Reshaping a nanobody against the helical face of Cas2

A phenylalanine ring juts from a helix of the CRISPR-associated endoribonuclease Cas2, in a patch of hydrophobic side chains bordered by lysine, arginine and glutamate. This patch was the site for a series of nanobody variants, each compared with the best one so far, called the working design. All structures and outcomes here are computational predictions, and none has been checked in the lab.

Target sequence: MDYLIVYDISDHKKRLKVSRLLQKFGYRIQYSAFYLPETKGNIIDFLFKEISKLIDKNTDRVFFYPVHPPEVFKGYPLEPWKIFII

Starting nanobody: QVQLVETGGGLVQPGGSLRLSCTASGFTISNAYMNWVRQAPGKGLEWLSGIIVHINYPYYVDSVKGRFTISRDNAKNTLYLQMNSLQPDDTAVYFCARAPSIFDDDDDDADYWGQGTQVTVSS

Predicted structure:
Amino acid sequence: MDYLIVYDISDHKKRLKVSRLLQKFGYRIQYSAFYLPETKGNIIDFLFKEISKLIDKNTDRVFFYPVHPPEVFKGYPLEPWKIFII
Amino acid sequence: QVQLVETGGGLVQPGGSLRLSCTASGFTISNAYMNWVRQAPGKGLEWLSGIIVHINYPYYVDSVKGRFTISRDNAKNTLYLQMNSLQPDDTAVYFCARAPSIFDDDDDDADYWGQGTQVTVSS
């Protein structure tokens, strides 16, 4: 299953830590959004648990959206979408 | 007492292969964040690969993807680095390291290190 992980984290240090963690698993597509292609459920559970330990539930938000691969992409290519830009 | 002991280094010709081992004591690697780091002569530390052991998730720097494979044997409490297609630029002391959390700072600092094992790639 592919996932889109989108976050709004107030603290700069925490935001950087989440960004670096997500780079191990997927690709940054926006400032605070990562695309995780073909990611197993146990990996999603791990990311959810670790990020939940770090963030402040009163000021921060993190969303995990199950998604399909993009059918249409415009702009310069990112690594997971090179084969979809034609 | 946490200890990490690397073995398996040596001299190899360009294009050759080596398998490094890192035996841990004082903790079980099954719950750990394990890493391989190297230091070339006169250079700083270069992080190469890590593994989140309890979800069996390896990850690598781009320069070693496809050539190096991190793995482990939980029963032997041992981490491995299989290195293929070795080149002179891979000459370094290789360290096994444990990270205290997945949210370590931007330089991937570890809390425990082995003494390192020398790998020399030369004709």
């Amino acid at each position: 299953m592919d996932y889109l992980i989108v976050y709004d984290i107030s603290d700069h240090k925490k935001r950087l830590k989440v960004s670096r963690l997500l780079q191990k698993f997927g690709y940054r597509i926006q400032y605070s959004a990562f695309y995780l292609p073909e990611t197993k459920g146990n990996i999603i559970d791990f990311l959810f648990k670790e990020i939940s330990k770090l963030i402040d539930k009163n000021t921060d938000r993190v969303f995990f959206y199950p998604v399909h691969p993009p059918e249409v992409f415009k702009g310069y290519p990112l690594e997971p979408w090179k084969i979809f830009i034609i | 007492q946490v200890q990490l002991v690397e073995t398996g280094g040596g001299l190899v010709q360009p294009g050759g292969s080596l398998r490094l081992s890192c035996t841990a004591s004082g903790f079980t690697i099954s719950n750990a964040y394990m890493n391989w780091v190297r230091q070339a002569p006169g250079k700083g530390l270069e992080w190469l690969s890590g593994i989140i052991v309890h979800i069996n998730y390896p990850y690598y720097v781009d320069s070693v993807k496809g050539r190096f494979t991190i793995s482990r044997d939980n029963a032997k409490n041992t981490l491995y680095l299989q290195m293929n297609s070795l080149q002179p630029d891979d000459t370094a002391v290789y360290f096994c390291a444990r990270a205290p959390s997945i949210f370590d700072d931007d330089d991937d600092d570890a809390d425990y290190w082995g003494q390192g094992t020398q790998v020399t790639v030369s004709s």

Residues are numbered sequentially along each chain, without an antibody numbering scheme. At the start, the nanobody's first two binding loops, CDR1 and CDR2, gathered around target Lys24, Phe25 and Phe46. The third, CDR3, covered the neighboring surface around target Leu21 and Glu50.

The first candidate carried Ile102→Val in CDR3, where the isoleucine lay against target Leu21, Lys24, Phe46 and Glu50. Predicted binding was essentially unchanged, and the isoleucine stayed. Valine, one carbon smaller, lost touch with Lys24 but kept the other contacts, which may have been enough.

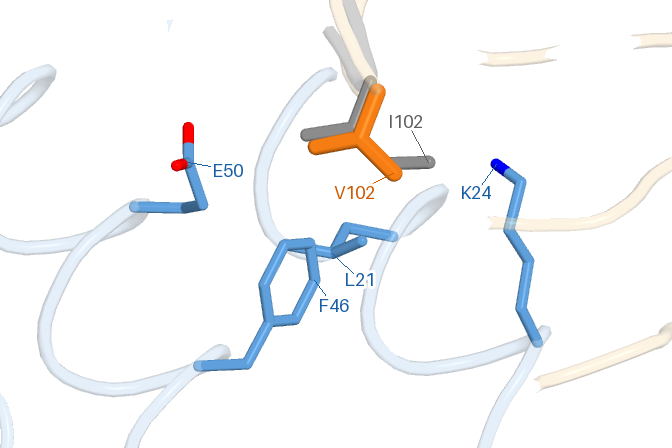
Ile102→Val beside target Leu21, Lys24, Phe46 and Glu50, with the old side chain in gray, the new one in orange and target residues in blue. The close-ups each come from a single predicted structure, whose polar contacts are dashed; some don't hold up in repeat predictions, and the text doesn't count them.

Next door, Phe103→Ala removed a ring that rested on target Lys17, Leu21, Glu50 and Leu54. This candidate was predicted to bind more weakly. Its position on Cas2 was too uncertain to read contacts from, but a methyl group probably could not cover the leucines as the ring had.

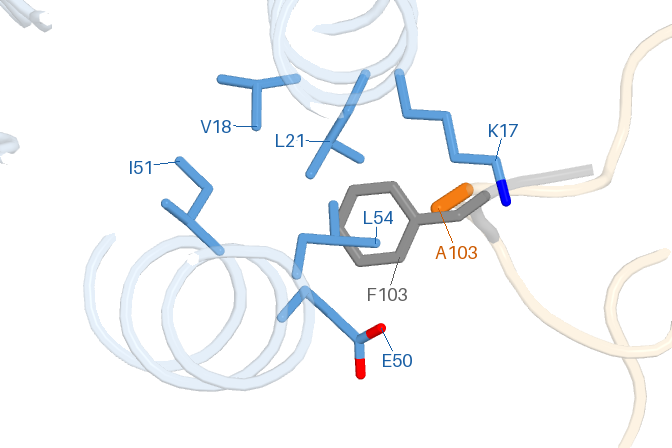
Phe103→Ala among target residues including Lys17, Leu21, Glu50 and Leu54.

Asp106→Glu lengthened a CDR3 side chain that formed a salt bridge with target Arg20. Predicted affinity stayed about level, so the mutation was not kept. The glutamate only grazed Arg20, while nanobody Asp104 paired with target Lys24, so one salt bridge may have made up for another.

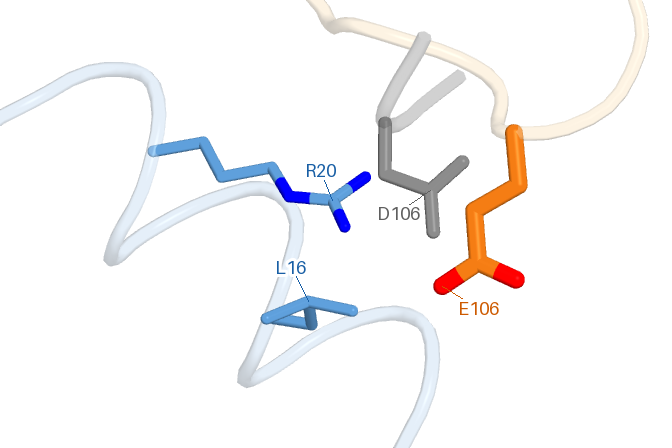
Asp106→Glu near target Leu16 and Arg20, with the earlier nanobody overlaid on the new pose.

In CDR2, Tyr59→Asp replaced a ring that leaned on target Lys24 with a short acid. The result was weaker predicted binding, with no reliable placement of the nanobody. An opposite charge looks attractive beside lysine, but much of lysine is a hydrocarbon chain, which an aromatic face may suit better.

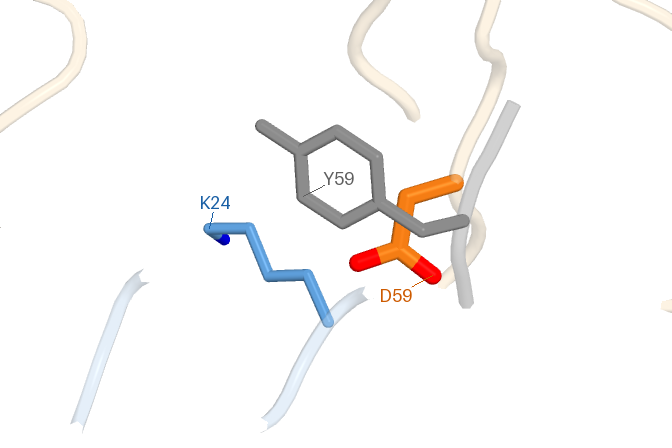
Tyr59→Asp next to target Lys24.

Tyr59→Val put a small hydrophobic group in place of the same ring beside target Lys24. It too was predicted to bind more weakly, and the bound arrangement was unclear. Hydrophobicity alone apparently did not replace the reach and flat surface of tyrosine.

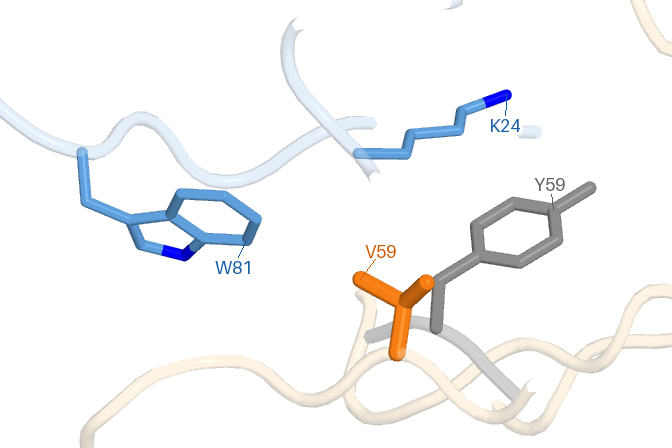
Tyr59→Val with target Lys24 and Trp81.

Tyr57→His changed a CDR2 residue that hydrogen-bonded to the backbone of target Lys24 and nestled against Lys24, Phe25 and Ile43. This candidate was predicted to bind more tightly and became the working design. Histidine kept the hydrogen bond and the Phe25 contact while giving up the rest. Its smaller ring may have made that bond with less crowding.

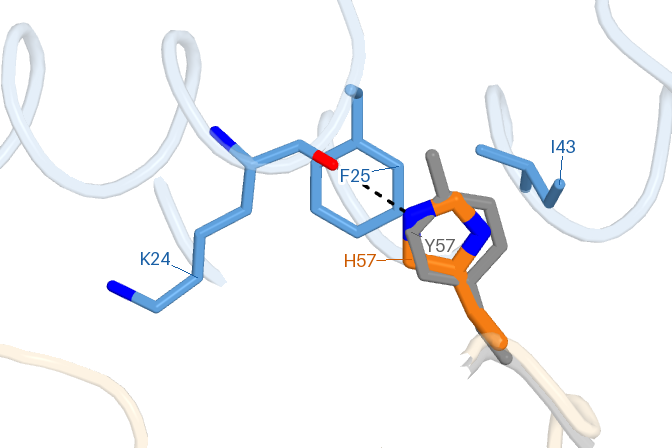
Tyr57→His alongside target Lys24, Phe25 and Ile43.

Asp104→Gln neutralized a CDR3 residue that had no lasting contact with Cas2. It made little difference to predicted binding and was set aside. The glutamine merely brushed target Lys24, probably too lightly to matter.

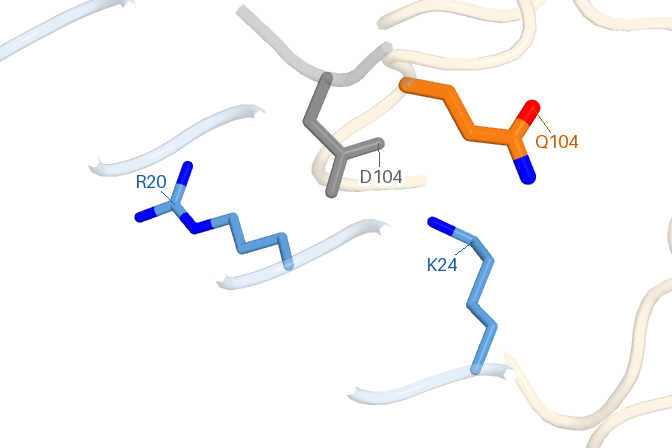
Asp104→Gln near target Arg20 and Lys24.

Tyr59→Lys exchanged the ring resting on target Lys24 for a flexible, positively charged chain. The nanobody was predicted to bind far more weakly and could not be placed with confidence. Losing the ring and bringing like charges together could both have contributed.

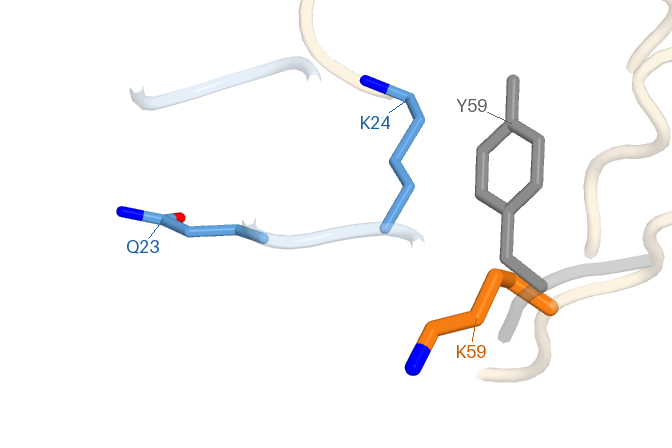
Tyr59→Lys beside target Gln23 and Lys24.

His54→Ser shrank a CDR2 side chain that sat against target Phe46. Predicted binding tightened, and Ser54 joined His57 in the working design. Serine hardly reached Phe46, so added contact did not explain the gain. Perhaps the histidine had been crowded there, or costly to pull away from water.

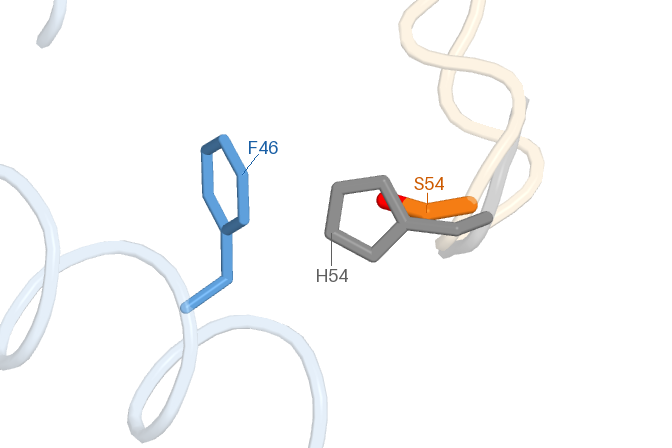
His54→Ser next to target Phe46.

In CDR1, Tyr33→Gly deleted another side chain that met target Phe46. This candidate was predicted to bind more weakly. Glycine made no consistent contact, and CDR3 changed partners: Ile102 traded its packing against target Lys24 for a backbone hydrogen bond, Asp104 paired with that lysine, and Asp105 left it for target Lys17. The new polar contacts apparently did not make up for the missing ring.

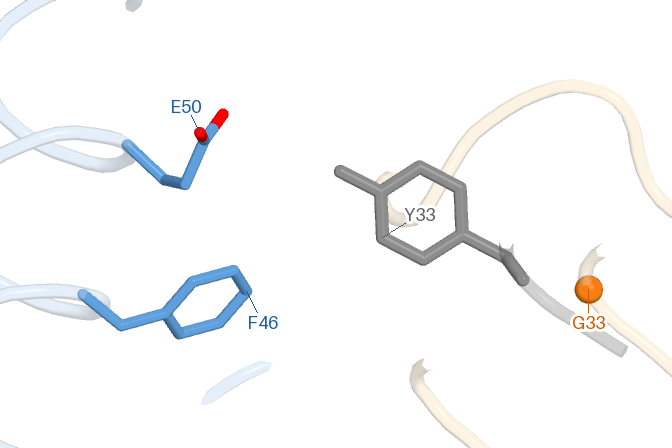
Tyr33→Gly with target Phe46 and Glu50.

Ile102→Val was then tried in the updated working design, where the isoleucine touched target Leu21, Lys24 and Glu50. Predicted affinity held steady, and isoleucine was retained. Valine reached the same residues plus Phe46, suggesting that either branched side chain could fill the space.

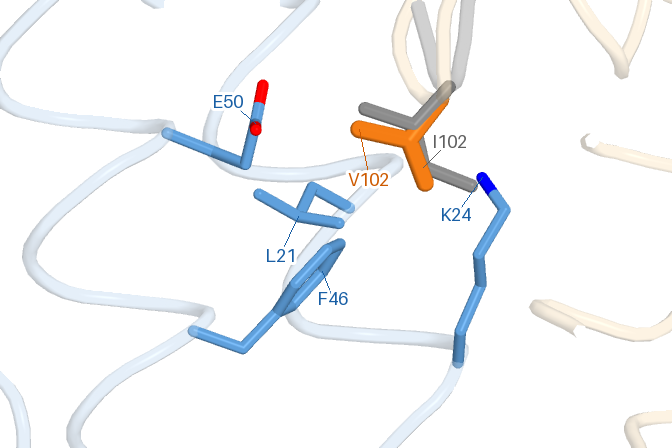
Ile102→Val amid target Leu21, Lys24, Phe46 and Glu50.

His57→Phe replaced the ring that touched target Phe25 and hydrogen-bonded to the Lys24 backbone. Binding was predicted to weaken. Phenylalanine lay against target Lys24, Phe25 and Ile43, much as tyrosine had, but its ring could not form the hydrogen bond. That loss was a likely cause, although contacts also shifted elsewhere, with nanobody Ile102 letting go of target Lys24.

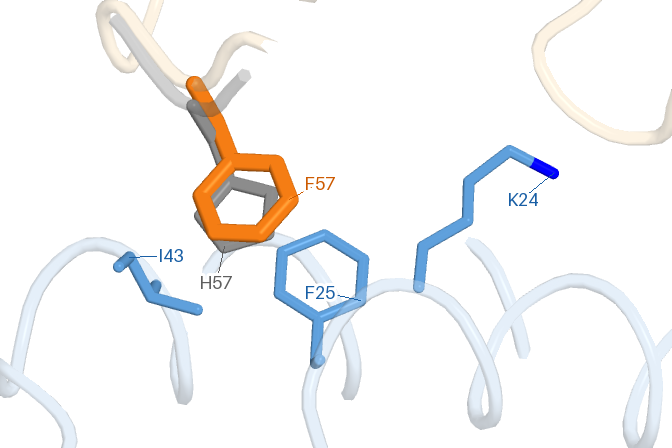
His57→Phe alongside target Lys24, Phe25 and Ile43.

Tyr59→Gln offered a neutral, polar substitute for the ring on target Lys24. The candidate was predicted to bind more weakly. Glutamine still touched the lysine, which gained contact with nanobody Tyr33 and lost it with Ile102. Simply reaching Lys24 seemed insufficient without a broad aromatic face.

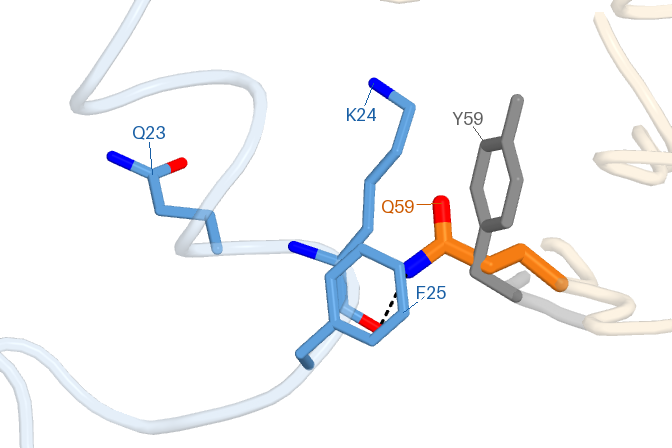
Tyr59→Gln near target Gln23, Lys24 and Phe25.

Tyr33→Gln made the same substitution at the CDR1 ring adjoining target Phe46. Weaker binding was predicted here too. Glutamine lost Phe46 and only skimmed target Lys24, while nanobody Ile102 swapped its packing on that lysine for a backbone hydrogen bond. Together with the glycine result, this pointed to the value of ring-to-ring contact.

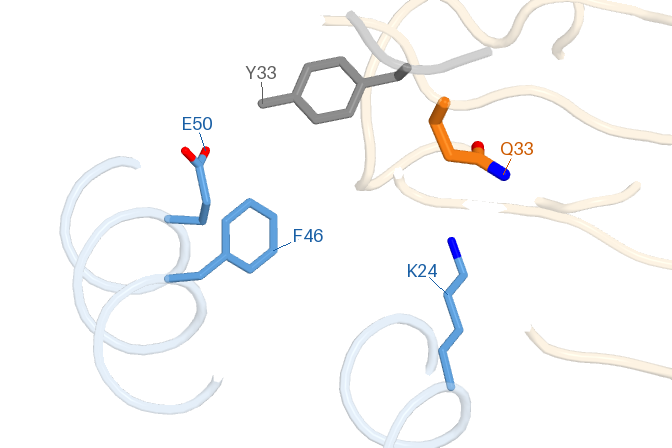
Tyr33→Gln with target Lys24, Phe46 and Glu50.

Ile55→Val trimmed a CDR2 side chain that spanned target Phe25 and Phe46. The trimmed nanobody was predicted to bind more weakly. Valine touched target Ile43 and Phe46 but no longer Phe25, so the extra carbon, dispensable at position 102, was probably needed here to bridge the rings.

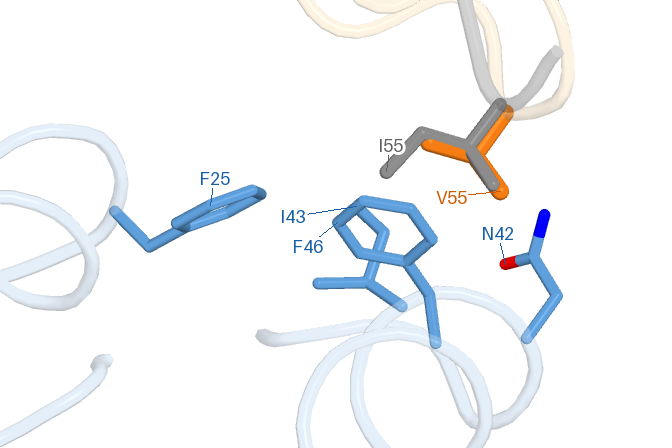
Ile55→Val among target Phe25, Asn42, Ile43 and Phe46.

Tyr59→Lys came up again, now with Ser54 present, replacing the tyrosine that lay along target Lys24. Predicted binding was weaker. This time the new lysine could be seen touching Lys24, which gained backbone hydrogen bonds with nanobody Ile102 and Asp104 but lost its salt bridge to Asp105. The missing ring and charge repulsion remained plausible reasons.

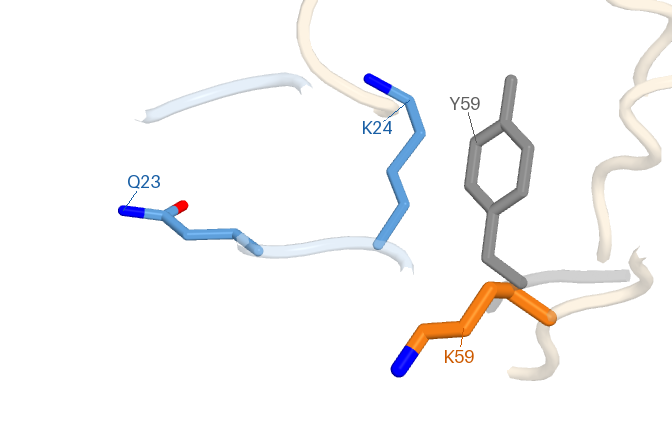
Tyr59→Lys with target Gln23 and Lys24.

Ala110→Phe added a large ring at a CDR3 position that made no regular contact with Cas2. The candidate was predicted to bind more tightly and became the working design. Phenylalanine also stayed clear of the target, but nanobody Asp105 gained a salt bridge with target Arg20. The ring may have helped shape the loop, though the contacts did not establish that.

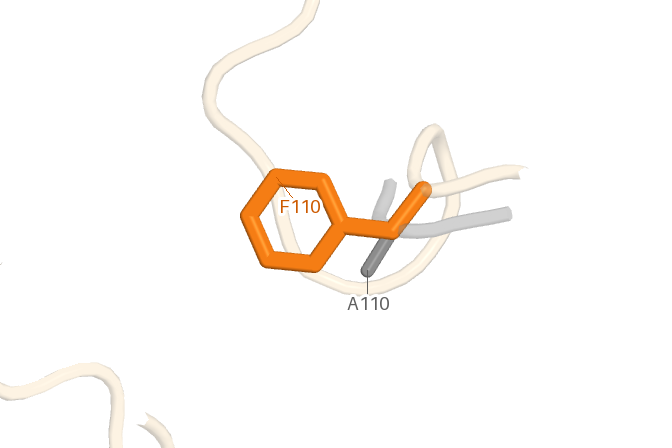
Ala110→Phe, with no target residue near enough to be drawn.

With Phe110 in place, Ile102→Val shortened the side chain lying against target Leu21, Lys24, Phe46 and Glu50. The two versions were predicted to bind about equally well, so the working design stood. Valine gave up only Lys24, again suggesting some tolerance for size at this position.

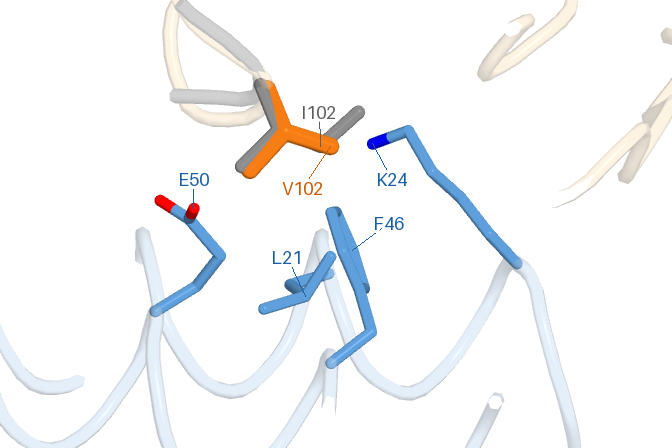
Ile102→Val surrounded by target Leu21, Lys24, Phe46 and Glu50.

The best design of the series carried Tyr57→His + His54→Ser + Ala110→Phe. It was predicted to bind far more tightly than the starting nanobody, with moderate confidence in the modelled interface.

Final nanobody: QVQLVETGGGLVQPGGSLRLSCTASGFTISNAYMNWVRQAPGKGLEWLSGIIVSINHPYYVDSVKGRFTISRDNAKNTLYLQMNSLQPDDTAVYFCARAPSIFDDDDDDFDYWGQGTQVTVSS

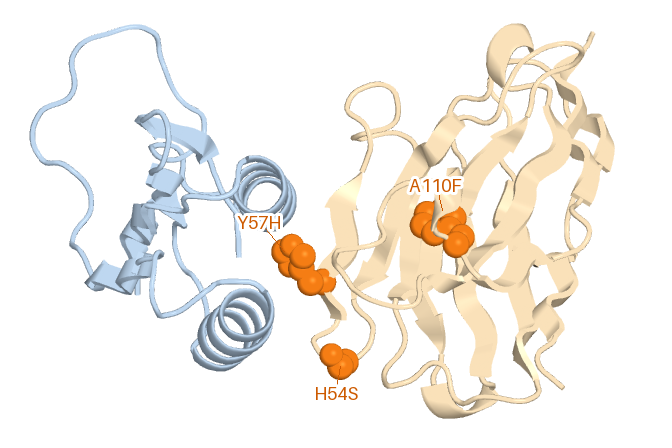
The whole final complex, with Cas2 in pale blue, the nanobody in pale orange and the side chains that differ from the start as orange spheres.

On this face of Cas2, the predictions favored a binder that covered target Phe25 and Phe46 with aromatic and branched side chains, supplied by Tyr33, Ile55 and the untested Ile52. Nearby, they preferred a small serine at binder position 54 and, at 57, a compact ring able to hydrogen-bond to the backbone of target Lys24. That lysine's side chain was best matched by binder Tyr59, which outperformed acidic, basic, neutral polar and small hydrophobic replacements.

In CDR3, the predictions favored a large ring at 103 over target Leu21 and Leu54, and accepted either isoleucine or valine at 102. Acidic Asp105 met target Arg20 and Lys24 in the best design, and phenylalanine at 110 seemed to help indirectly. The changes to avoid, by these predictions, were removing the binder's rings at 33, 59 or 103, shortening Ile55, giving up the hydrogen bond at 57, and placing a lysine at 59 against the target's own.